User: The target is a DUF4303 domain-containing protein from Bacillales.

Target sequence: MGKNQLLEEMKKDMLREIQVAVKEIKLDESDEVCYISLLGTDYEPVLGLITLGIKSYRDKMIKEEHPQELWYLWNSGEMPVEYQVGLEKVLSSFQEKQEKFVEQIGDNEWEEYWEACQDVRFEVAYQLNSLDWSGILPVTSDFVLFSDWEAIDVENGDLERSIPKEKLLILKESSLA

Starting minibinder sequence: MSRDELYQLWLIVANEVFIQAKASGITDKRERRKIRVEAFADAVKDPEKAVEFARKIMAEYVKENGYPYVLKQ

Folding the sequences together gives this model.
């Protein structure tokens, strides 16, 4: 199976299975989910880590840390690992597809496929924002999904690539974006 | 190294590269990726040294800019 077909299959897998994967994360009774982050890396460029952002952690960062830059509010690395899961937890064939996909990327093709993987993952996040998450997770009224490949550069519009405008406006009105 | 440990190491390196690139005026994501790929390859060879260096970079960032916390674990 060629790398373009593998990428298309992984896109369908992500659209179907991310909501199943996040249910593997055990939440405390008081936890409220304010985001889902879809992280790509340079060695798992389609999807590596899914992170649940928890409102109480965000509130603590805002209240106690007095942020001067917004990018850290969107940094999935600030969340404890127990709020993180890989898609392979619920779909082991995804990891096999991604490994095969990466093996087919030549050294001179990495920039092209890096951008293609970003485009696919951002589109997945965008489409999943249309799902009704209130039956799946205890989400906040400002809940969003977004995609990440590196630290979110809010000034460079990184949130805008995967979040629908209506939801982004809510975040901007709350000074979160 | 476990898969989770590898992810945390990559996040540390990616955040460090982002901060240093931003301070140096590097805004091109392709250029940042090249720096990150090389830095991560080095970090895998000596993960403890990479973590200690990242903590130093982050401490300097917080001192100059206030929070953010990048890797609080």
């Amino acid at each position: 199976m060629g790398k373009n077909q593998l990428l298309e299959e992984m896109k369908k897998d992500m659209l179907r299975e991310i909501q199943v994967a996040v249910k593997e994360i055990k939440l405390d009774e008081s936890d409220e989910v304010c985001y889902i982050s879809l992280l790509g890396t340079d060695y798992e460029p389609v999807l590596g880590l899914i992170t649940l952002g928890i409102k109480s952690y965000r509130d603590k960062m805002i209240k106690e840390e007095h942020p001067q830059e917004l990018w850290y509010l969107w940094n999935s690395g600030e969340m404890p690992v127990e709020y993180q899961v890989g898609l392979e937890k619920v779909l082991s064939s995804f990891q096999e597809k991604q490994e095969k996909f990466v093996e087919q990327i030549g050294d001179n093709e990495w920039e092209e496929y890096w951008e293609a993987c970003q485009d696919v993952r951002f589109e997945v996040a965008y489409q999943l924002n249309s799902l009704d998450w209130s039956g799946i997770l205890p989400v906040t009224s400002d809940f969003v999904l977004f995609s990440d490949w590196e630290a979110i550069d809010v000034e460079n519009g990184d949130l805008e690539r995967s979040i629908p405008k209506e939801k982004l406006l809510i975040l901007k009105e709350s000074s979160l974006a | 190294m476990s898969r989770d440990e590898l992810y945390q190491l990559w996040l540390i390196v990616a955040n460090e590269v982002f901060i240093q690139a931003k301070a140096s005026g590097i805004t091109d994501k392709r250029e940042r990726r090249k720096i990150r790929v090389e830095a991560f390859a080095d970090a895998v060879k000596d993960p403890e040294k990479a973590v200690e260096f990242a903590r130093k970079i982050m401490a300097e960032y917080v001192k100059e800019n206030g929070y953010p916390y990048v890797l609080k674990q």

All structures and binding outcomes here are computed predictions, with no laboratory measurement behind them.

The first step gives the binder tyrosine in place of Arg3 and tryptophan in place of Arg33. What happens?

Reply: Predicted binding is greatly reduced, so the starting design stays. The binder's Arg3 forms salt bridges with the target's Glu44 and Glu88 and a hydrogen bond to its Gly48 backbone, while binder Arg33 rests against target Trp114. The variant cannot be placed reliably, so its contacts are unknown. Removing positive charge beside an acidic patch is a plausible cause, though the replacements cannot be judged separately.

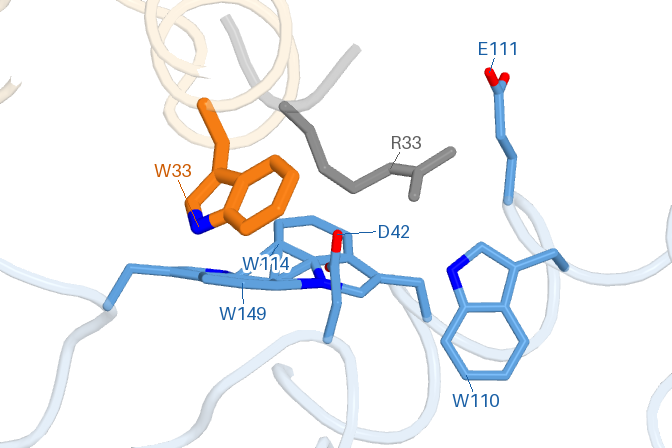
Tryptophan in place of Arg33, with the old side chain gray, the new one orange, and target residues including Trp110, Glu111 and Trp114 blue. In every panel, a dashed line is a polar contact in that particular model; some don't hold up in repeat predictions, and the text doesn't count them.

User: What about leucine in place of Ile19 and tyrosine in place of Phe40?

Reply: The calculation disfavors the pair, and it is dropped. Leucine meets the target's Trp71 much as isoleucine does. Binder Phe40 lies against target Tyr43, but tyrosine finds no lasting partner, and binder Leu6 also loses its contact with Tyr43. The added hydroxyl may fit poorly in this hydrophobic cluster.

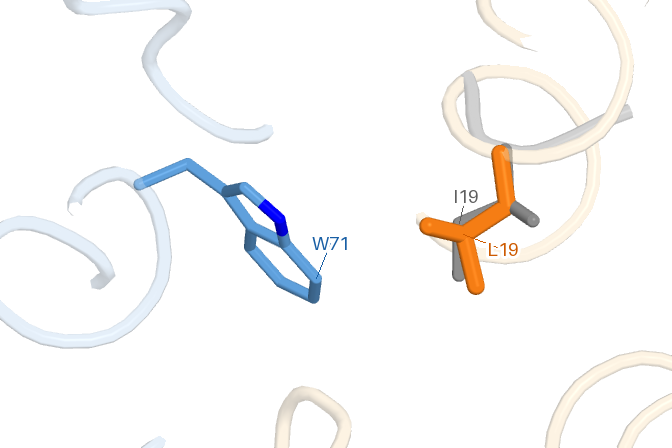
Leucine in place of Ile19, beside the target's Trp71.

User: How does the binder fare with tyrosine in place of Trp10 and arginine in place of Val37?

Reply: Predicted binding is improved, making this the best design so far. Tyr10 keeps tryptophan's contacts with the target's Thr41, Asp42 and Tyr43, gives up Leu39, and hydrogen bonds to the Trp149 backbone instead of Asp42. Val37 touches only target Asp42, whereas the longer, positive arginine also reaches Trp110 and forms a salt bridge with Asp107. Elsewhere, binder Asn15 picks up target Trp71 and Asn75. Either replacement, or both, could account for the gain.

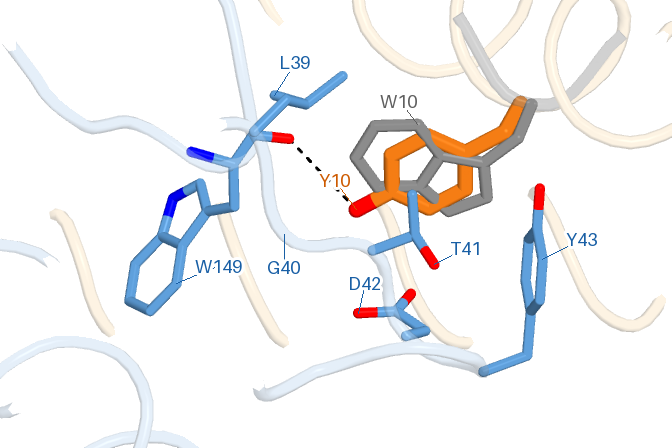
Tyrosine in place of Trp10, with target residues including Thr41, Asp42, Tyr43 and Trp149.

User: On that design, what does leucine in place of Arg3 do?

Reply: It is strongly disfavored and is not kept. Leucine cannot reproduce arginine's salt bridges to the target's Glu44 and Glu88 or its hydrogen bond to Gly48, and no dependable bound arrangement emerges. Since this is a lone replacement, it suggests that this design relies on Arg3 to supply a positive charge to that acidic patch.

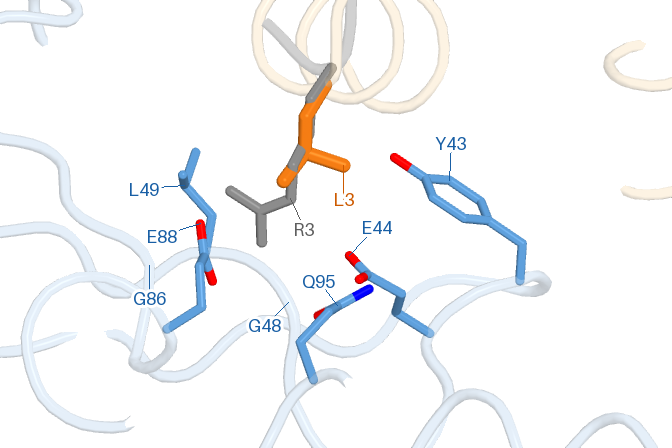
Leucine in place of Arg3, with target residues including Glu44, Gly48 and Glu88.

User: The next step puts valine in place of Arg36 and glutamate in place of Arg37. What is the result?

Reply: Predicted binding is reduced, so both arginines stay. Arg36 pairs with the target's Asp42 and Glu150, while the short valine has no stable contact. Glu37 loses arginine's reach to target Asp107 and Trp110 and sets a negative charge beside Asp42. Binder Arg33 shifts its salt bridge from target Glu115 to Asp42, but lost attraction and added repulsion probably outweigh such adjustments.

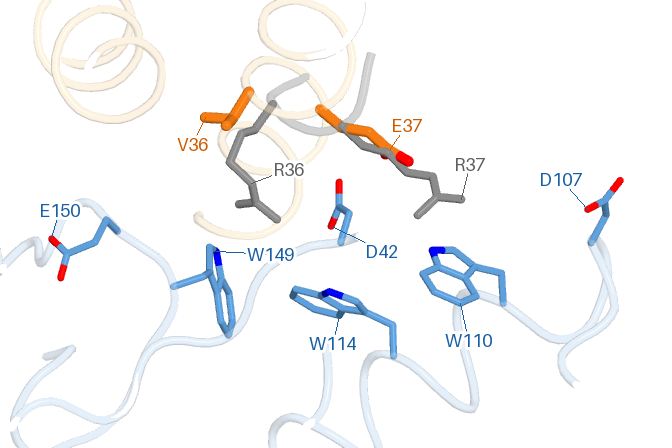
Valine in place of Arg36 and glutamate in place of Arg37, with target residues including Asp42, Asp107 and Glu150.

User: And methionine in place of Arg33, with isoleucine in place of Val70?

Reply: Predicted binding is essentially unchanged, and neither is adopted. In the best design so far, Arg33 forms salt bridges with the target's Glu111 and Glu115 and touches Trp149. Methionine instead nestles against Trp110, Glu111 and Trp114, so nonpolar contact may make up for the lost charge. Either residue at binder position 70 only grazes target Glu78.

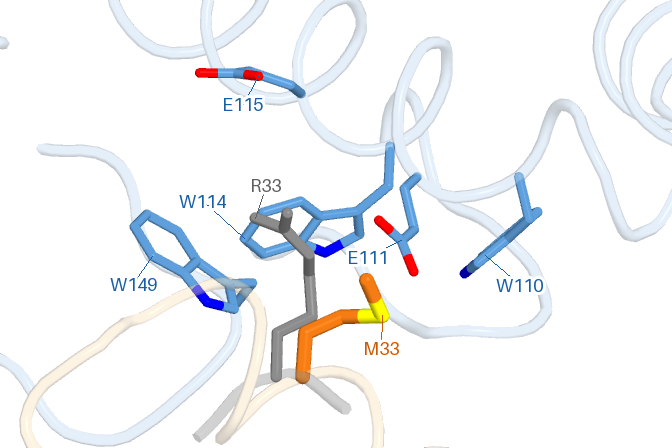
Methionine in place of Arg33, with target residues including Trp110, Glu111, Trp114 and Glu115.

User: What comes of arginine in place of Lys22 and isoleucine in place of Pro68?

Reply: The calculation has no real preference, so the design stays as it is. Lys22 pairs with the target's Glu69, Asp153 and Glu155, of which arginine keeps only Glu69. Pro68 sits against target Tyr72, while isoleucine merely brushes Tyr72 and Glu65. The contacts given up seem to contribute little.

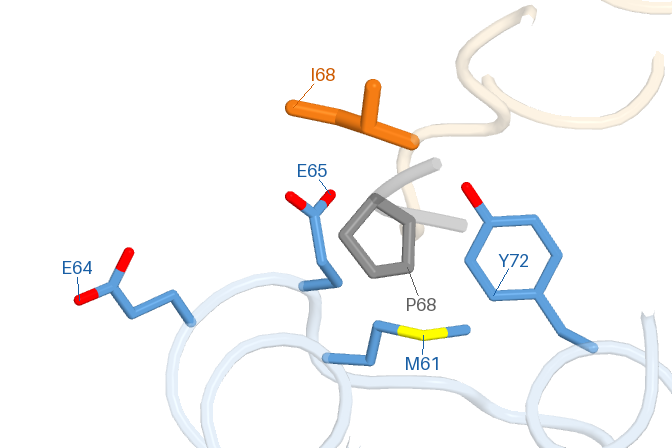
Isoleucine in place of Pro68, near the target's Met61, Glu64, Glu65 and Tyr72.

User: What about arginine in place of Tyr7?

Reply: This replacement is favored by the calculation and is carried forward. Tyr7 lies against the target's Leu39, Thr41 and Leu49. Arginine retains the Leu49 contact and a backbone hydrogen bond to target Tyr43, touches Gly48, and adds salt bridges with Glu44 and Glu88. Its long aliphatic stem and charged tip likely suit a site where a hydrophobic surface borders acidic side chains, even though binder Asp4 now sits near the like-charged Glu88.

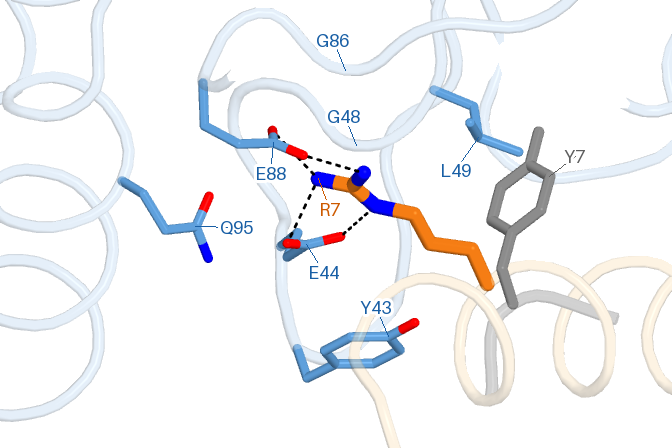
Arginine in place of Tyr7, with target residues including Glu44, Gly48, Leu49 and Glu88.

User: Now take valine in place of Leu11, alanine in place of Arg32 and lysine in place of Tyr67. How do they compare?

Reply: Predicted binding stays about level, and none is kept. The shorter valine only skims the target's Leu39 and Gly77, which Leu11 contacts fully. Ala32 loses the salt bridge to target Asp153, and Lys67 loses tyrosine's contacts with target Glu65, Glu69 and Tyr72. The binder also shifts, bringing its Lys29 onto target Trp149 and its Phe40 onto target Asp42, which may offset the losses.

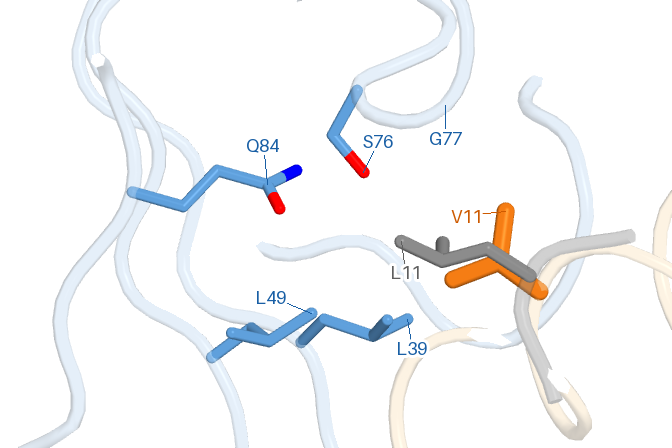
Valine in place of Leu11, with target residues including Leu39 and Gly77.

User: What happens with leucine in place of Arg3, serine in place of Gly66 and phenylalanine in place of Tyr69?

Reply: Predicted binding is improved, and all three enter the best design so far. Leu3 gives up the salt bridge to the target's Glu44 but lies against Glu44, Glu88 and Gln95. The same leucine is strongly disfavored in the earlier step, and the likely difference is that binder Arg7 now supplies the charge this patch needs.

Ser66, like the glycine, has no lasting target contact, and Phe69 just brushes target Tyr72 and Glu78 where tyrosine has no partner. Binder Arg30 also gains a salt bridge with target Glu111. No single replacement can be credited.

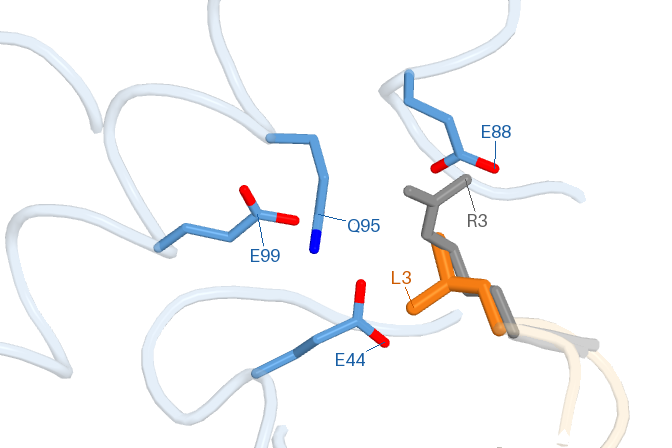
Leucine in place of Arg3, near the target's Glu44, Glu88, Gln95 and Glu99.

User: What does arginine in place of Leu11 do?

Reply: It sharply reduces predicted binding, so Leu11 stays. Arginine keeps the contacts with the target's Leu39 and Gly77 and even adds hydrogen bonds to Ser76 and Gln84, so the local contacts do not explain the result. Partly burying a charge may cost more than those bonds return. Farther away, binder Lys29 loses target Trp149, and binder Arg30 loses target Glu111.

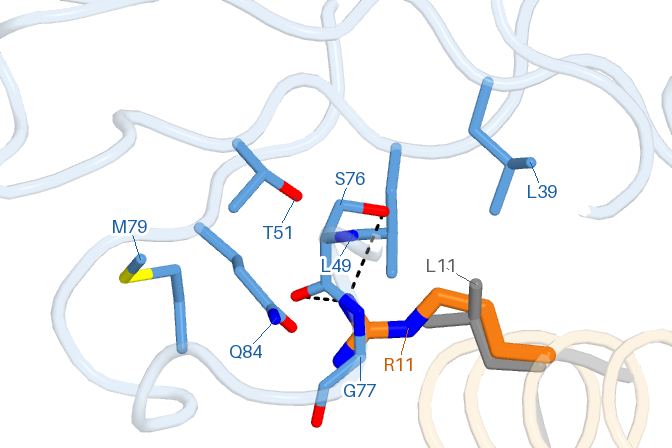
Arginine in place of Leu11, with target residues including Leu39, Ser76, Gly77 and Gln84.

User: How about phenylalanine in place of Asn15, lysine in place of Arg36 and phenylalanine in place of Tyr67?

Reply: The calculation heavily disfavors this set, and it is discarded. In the best design so far, Asn15 hydrogen bonds to target Asn75, Arg36 pairs with target Asp42 and Glu150, and Tyr67 hydrogen bonds to target Gln68 and Glu69. The variant yields no trustworthy complex to compare. A bulky ring at position 15 might crowd the interface, or lysine might bridge the acids less well, but the cause is unresolved.

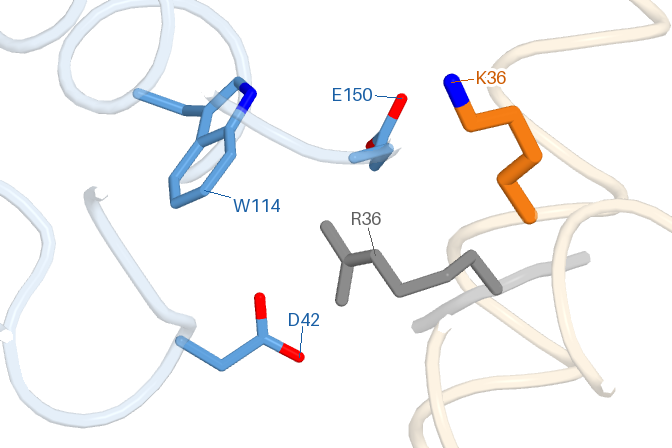
Lysine in place of Arg36, with the variant overlaid on the earlier design's pose near the target's Asp42, Trp114 and Glu150.

User: And threonine in place of Ile12?

Reply: Predicted binding is about the same, and Ile12 is retained. Neither side chain engages the target consistently. Elsewhere, binder Phe18 gains a contact with target Ile152 and binder Tyr61 lets go of target Glu69 and Trp71, with no evident net effect.

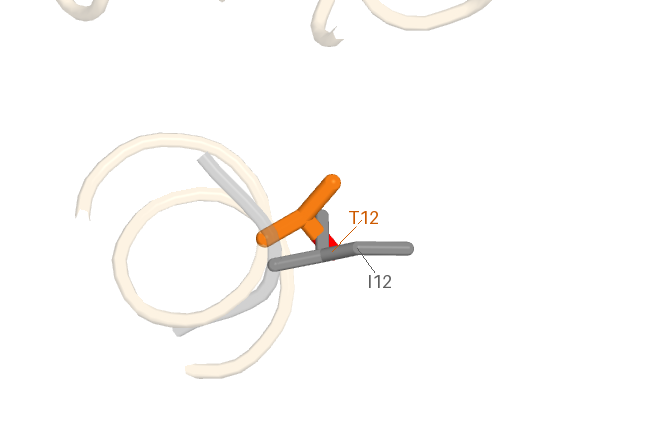
Threonine in place of Ile12, with no target residue near enough to draw.

User: What follows from lysine in place of Asn65 and arginine in place of Tyr67?

Reply: The pair is neither favored nor disfavored, and is left behind. Asn65 has a backbone hydrogen bond with the target's Lys63, and Tyr67 contacts the target's Met61, Lys63, Gln68, Glu69 and Tyr72. Neither new residue holds on to the target, and binder Tyr61 again loses contacts. This suggests that this end of the binder adds little to predicted binding.

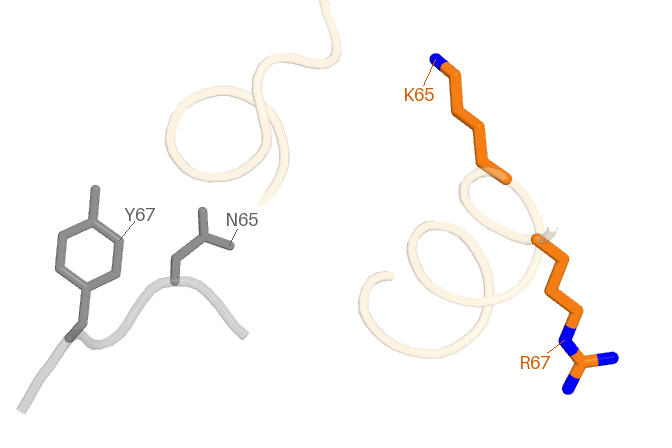
Lysine in place of Asn65 and arginine in place of Tyr67, with the old binder overlaid on the new pose and no target residue close enough to show.

User: What about histidine in place of Phe69?

Reply: Predicted binding hardly moves, so Phe69 stays. Phenylalanine grazes the target's Tyr72 and Glu78, and histidine makes similarly faint contact with its Lys63 and Glu64. Neither ring appears to have a defined site.

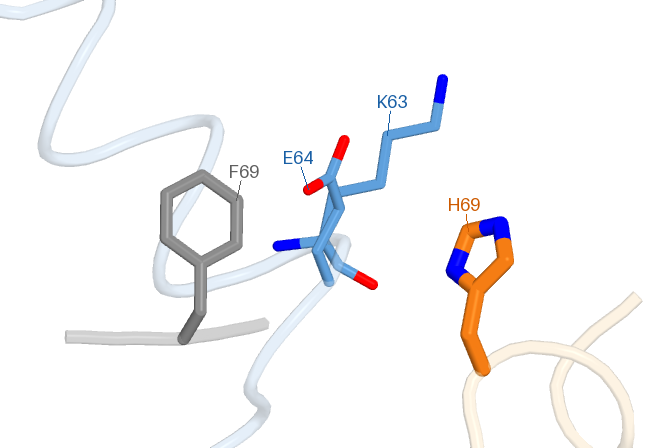
Histidine in place of Phe69, with the old binder overlaid on the new pose near the target's Lys63 and Glu64.

User: How does phenylalanine in place of Tyr61 fare?

Reply: The calculation rates it about equal, and the tyrosine remains. Tyr61 hydrogen bonds to the target's Glu69 and Trp71 and rests against them and Tyr72. Without the hydroxyl, the ring keeps no stable contact, so these interactions look dispensable.

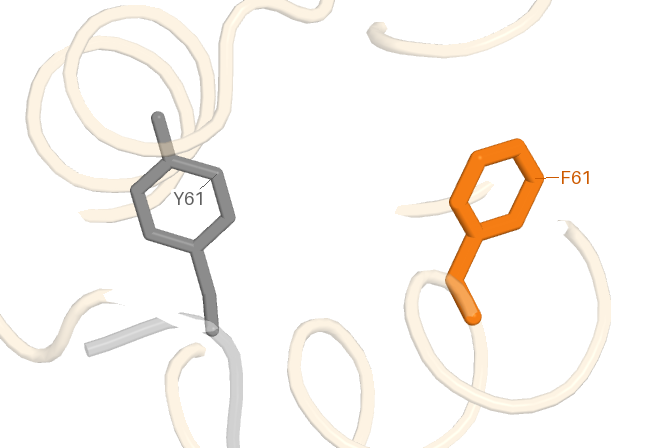
Phenylalanine in place of Tyr61, with the old binder overlaid on the new pose and no target residue within drawing range.

User: And lysine in place of Arg30?

Reply: Predicted binding is effectively unchanged, and Arg30 is kept. Arginine forms salt bridges with the target's Glu111 and Glu115, which lysine scarcely reaches. Those bridges may matter little, or new contacts may compensate: binder Phe69 meets target Lys60, and binder Leu71 meets target Met61 and Glu78.

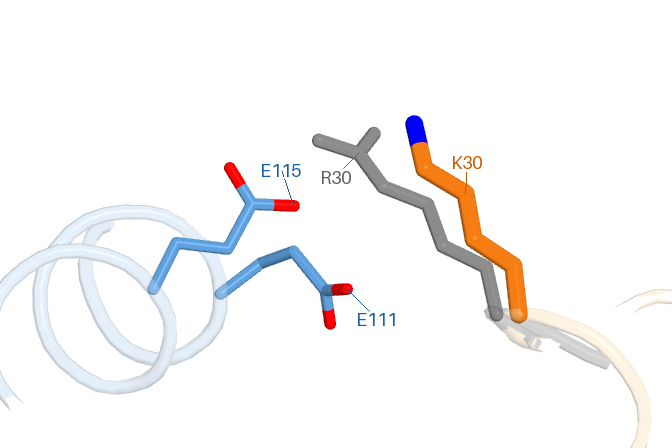
Lysine in place of Arg30, near the target's Glu111 and Glu115.

User: Which design is best overall, and what does this target want from a binder?

Reply: The best design carries Leu3, Arg7, Tyr10, Arg37, Ser66 and Phe69. Its predicted binding is greatly improved over the start, and its interface is modelled with confidence.

Final sequence: MSLDELRQLYLIVANEVFIQAKASGITDKRERRKIRREAFADAVKDPEKAVEFARKIMAEYVKENSYPFVLKQ

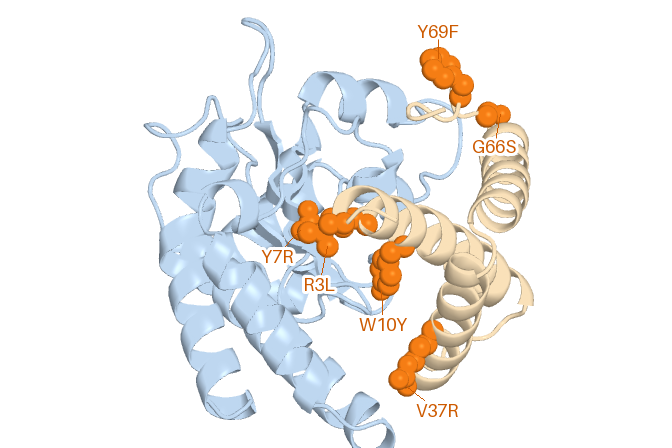
The whole final complex, with the target pale blue, the binder pale orange, and side chains that differ from the start as orange spheres.

The predictions favor a binder that meets this acidic target with well-placed positive charges around a hydrophobic center. On the first helix, they favor an arginine reaching the target's Glu44 and Glu88. Position 7 serves well, and leucine at position 3 is accepted only in designs that have Arg7. On the second helix, they favor Arg36 against target Asp42 and Glu150, and Arg37 against target Asp107 and Trp110, though these positions are only changed in combinations.

In the center, the favored design has Tyr10 and Leu11 on the target's Leu39, Phe18 and Ile19 on its Trp71, Leu6 and Phe40 on its Tyr43, and the small polar Asn15 at its Asn75. Binder positions 12, 22, 30, 32 and 33, and those tried from 61 onward, tolerate the replacements in the neutral steps.

The calculations argue against leaving the target's Glu44 and Glu88 without a positive partner, and against arginine at binder position 11 despite its extra hydrogen bonds. With less certainty, since each comes with other replacements, they also discourage glutamate at 37, loss of arginine at 36, tyrosine at 40 and phenylalanine at 15.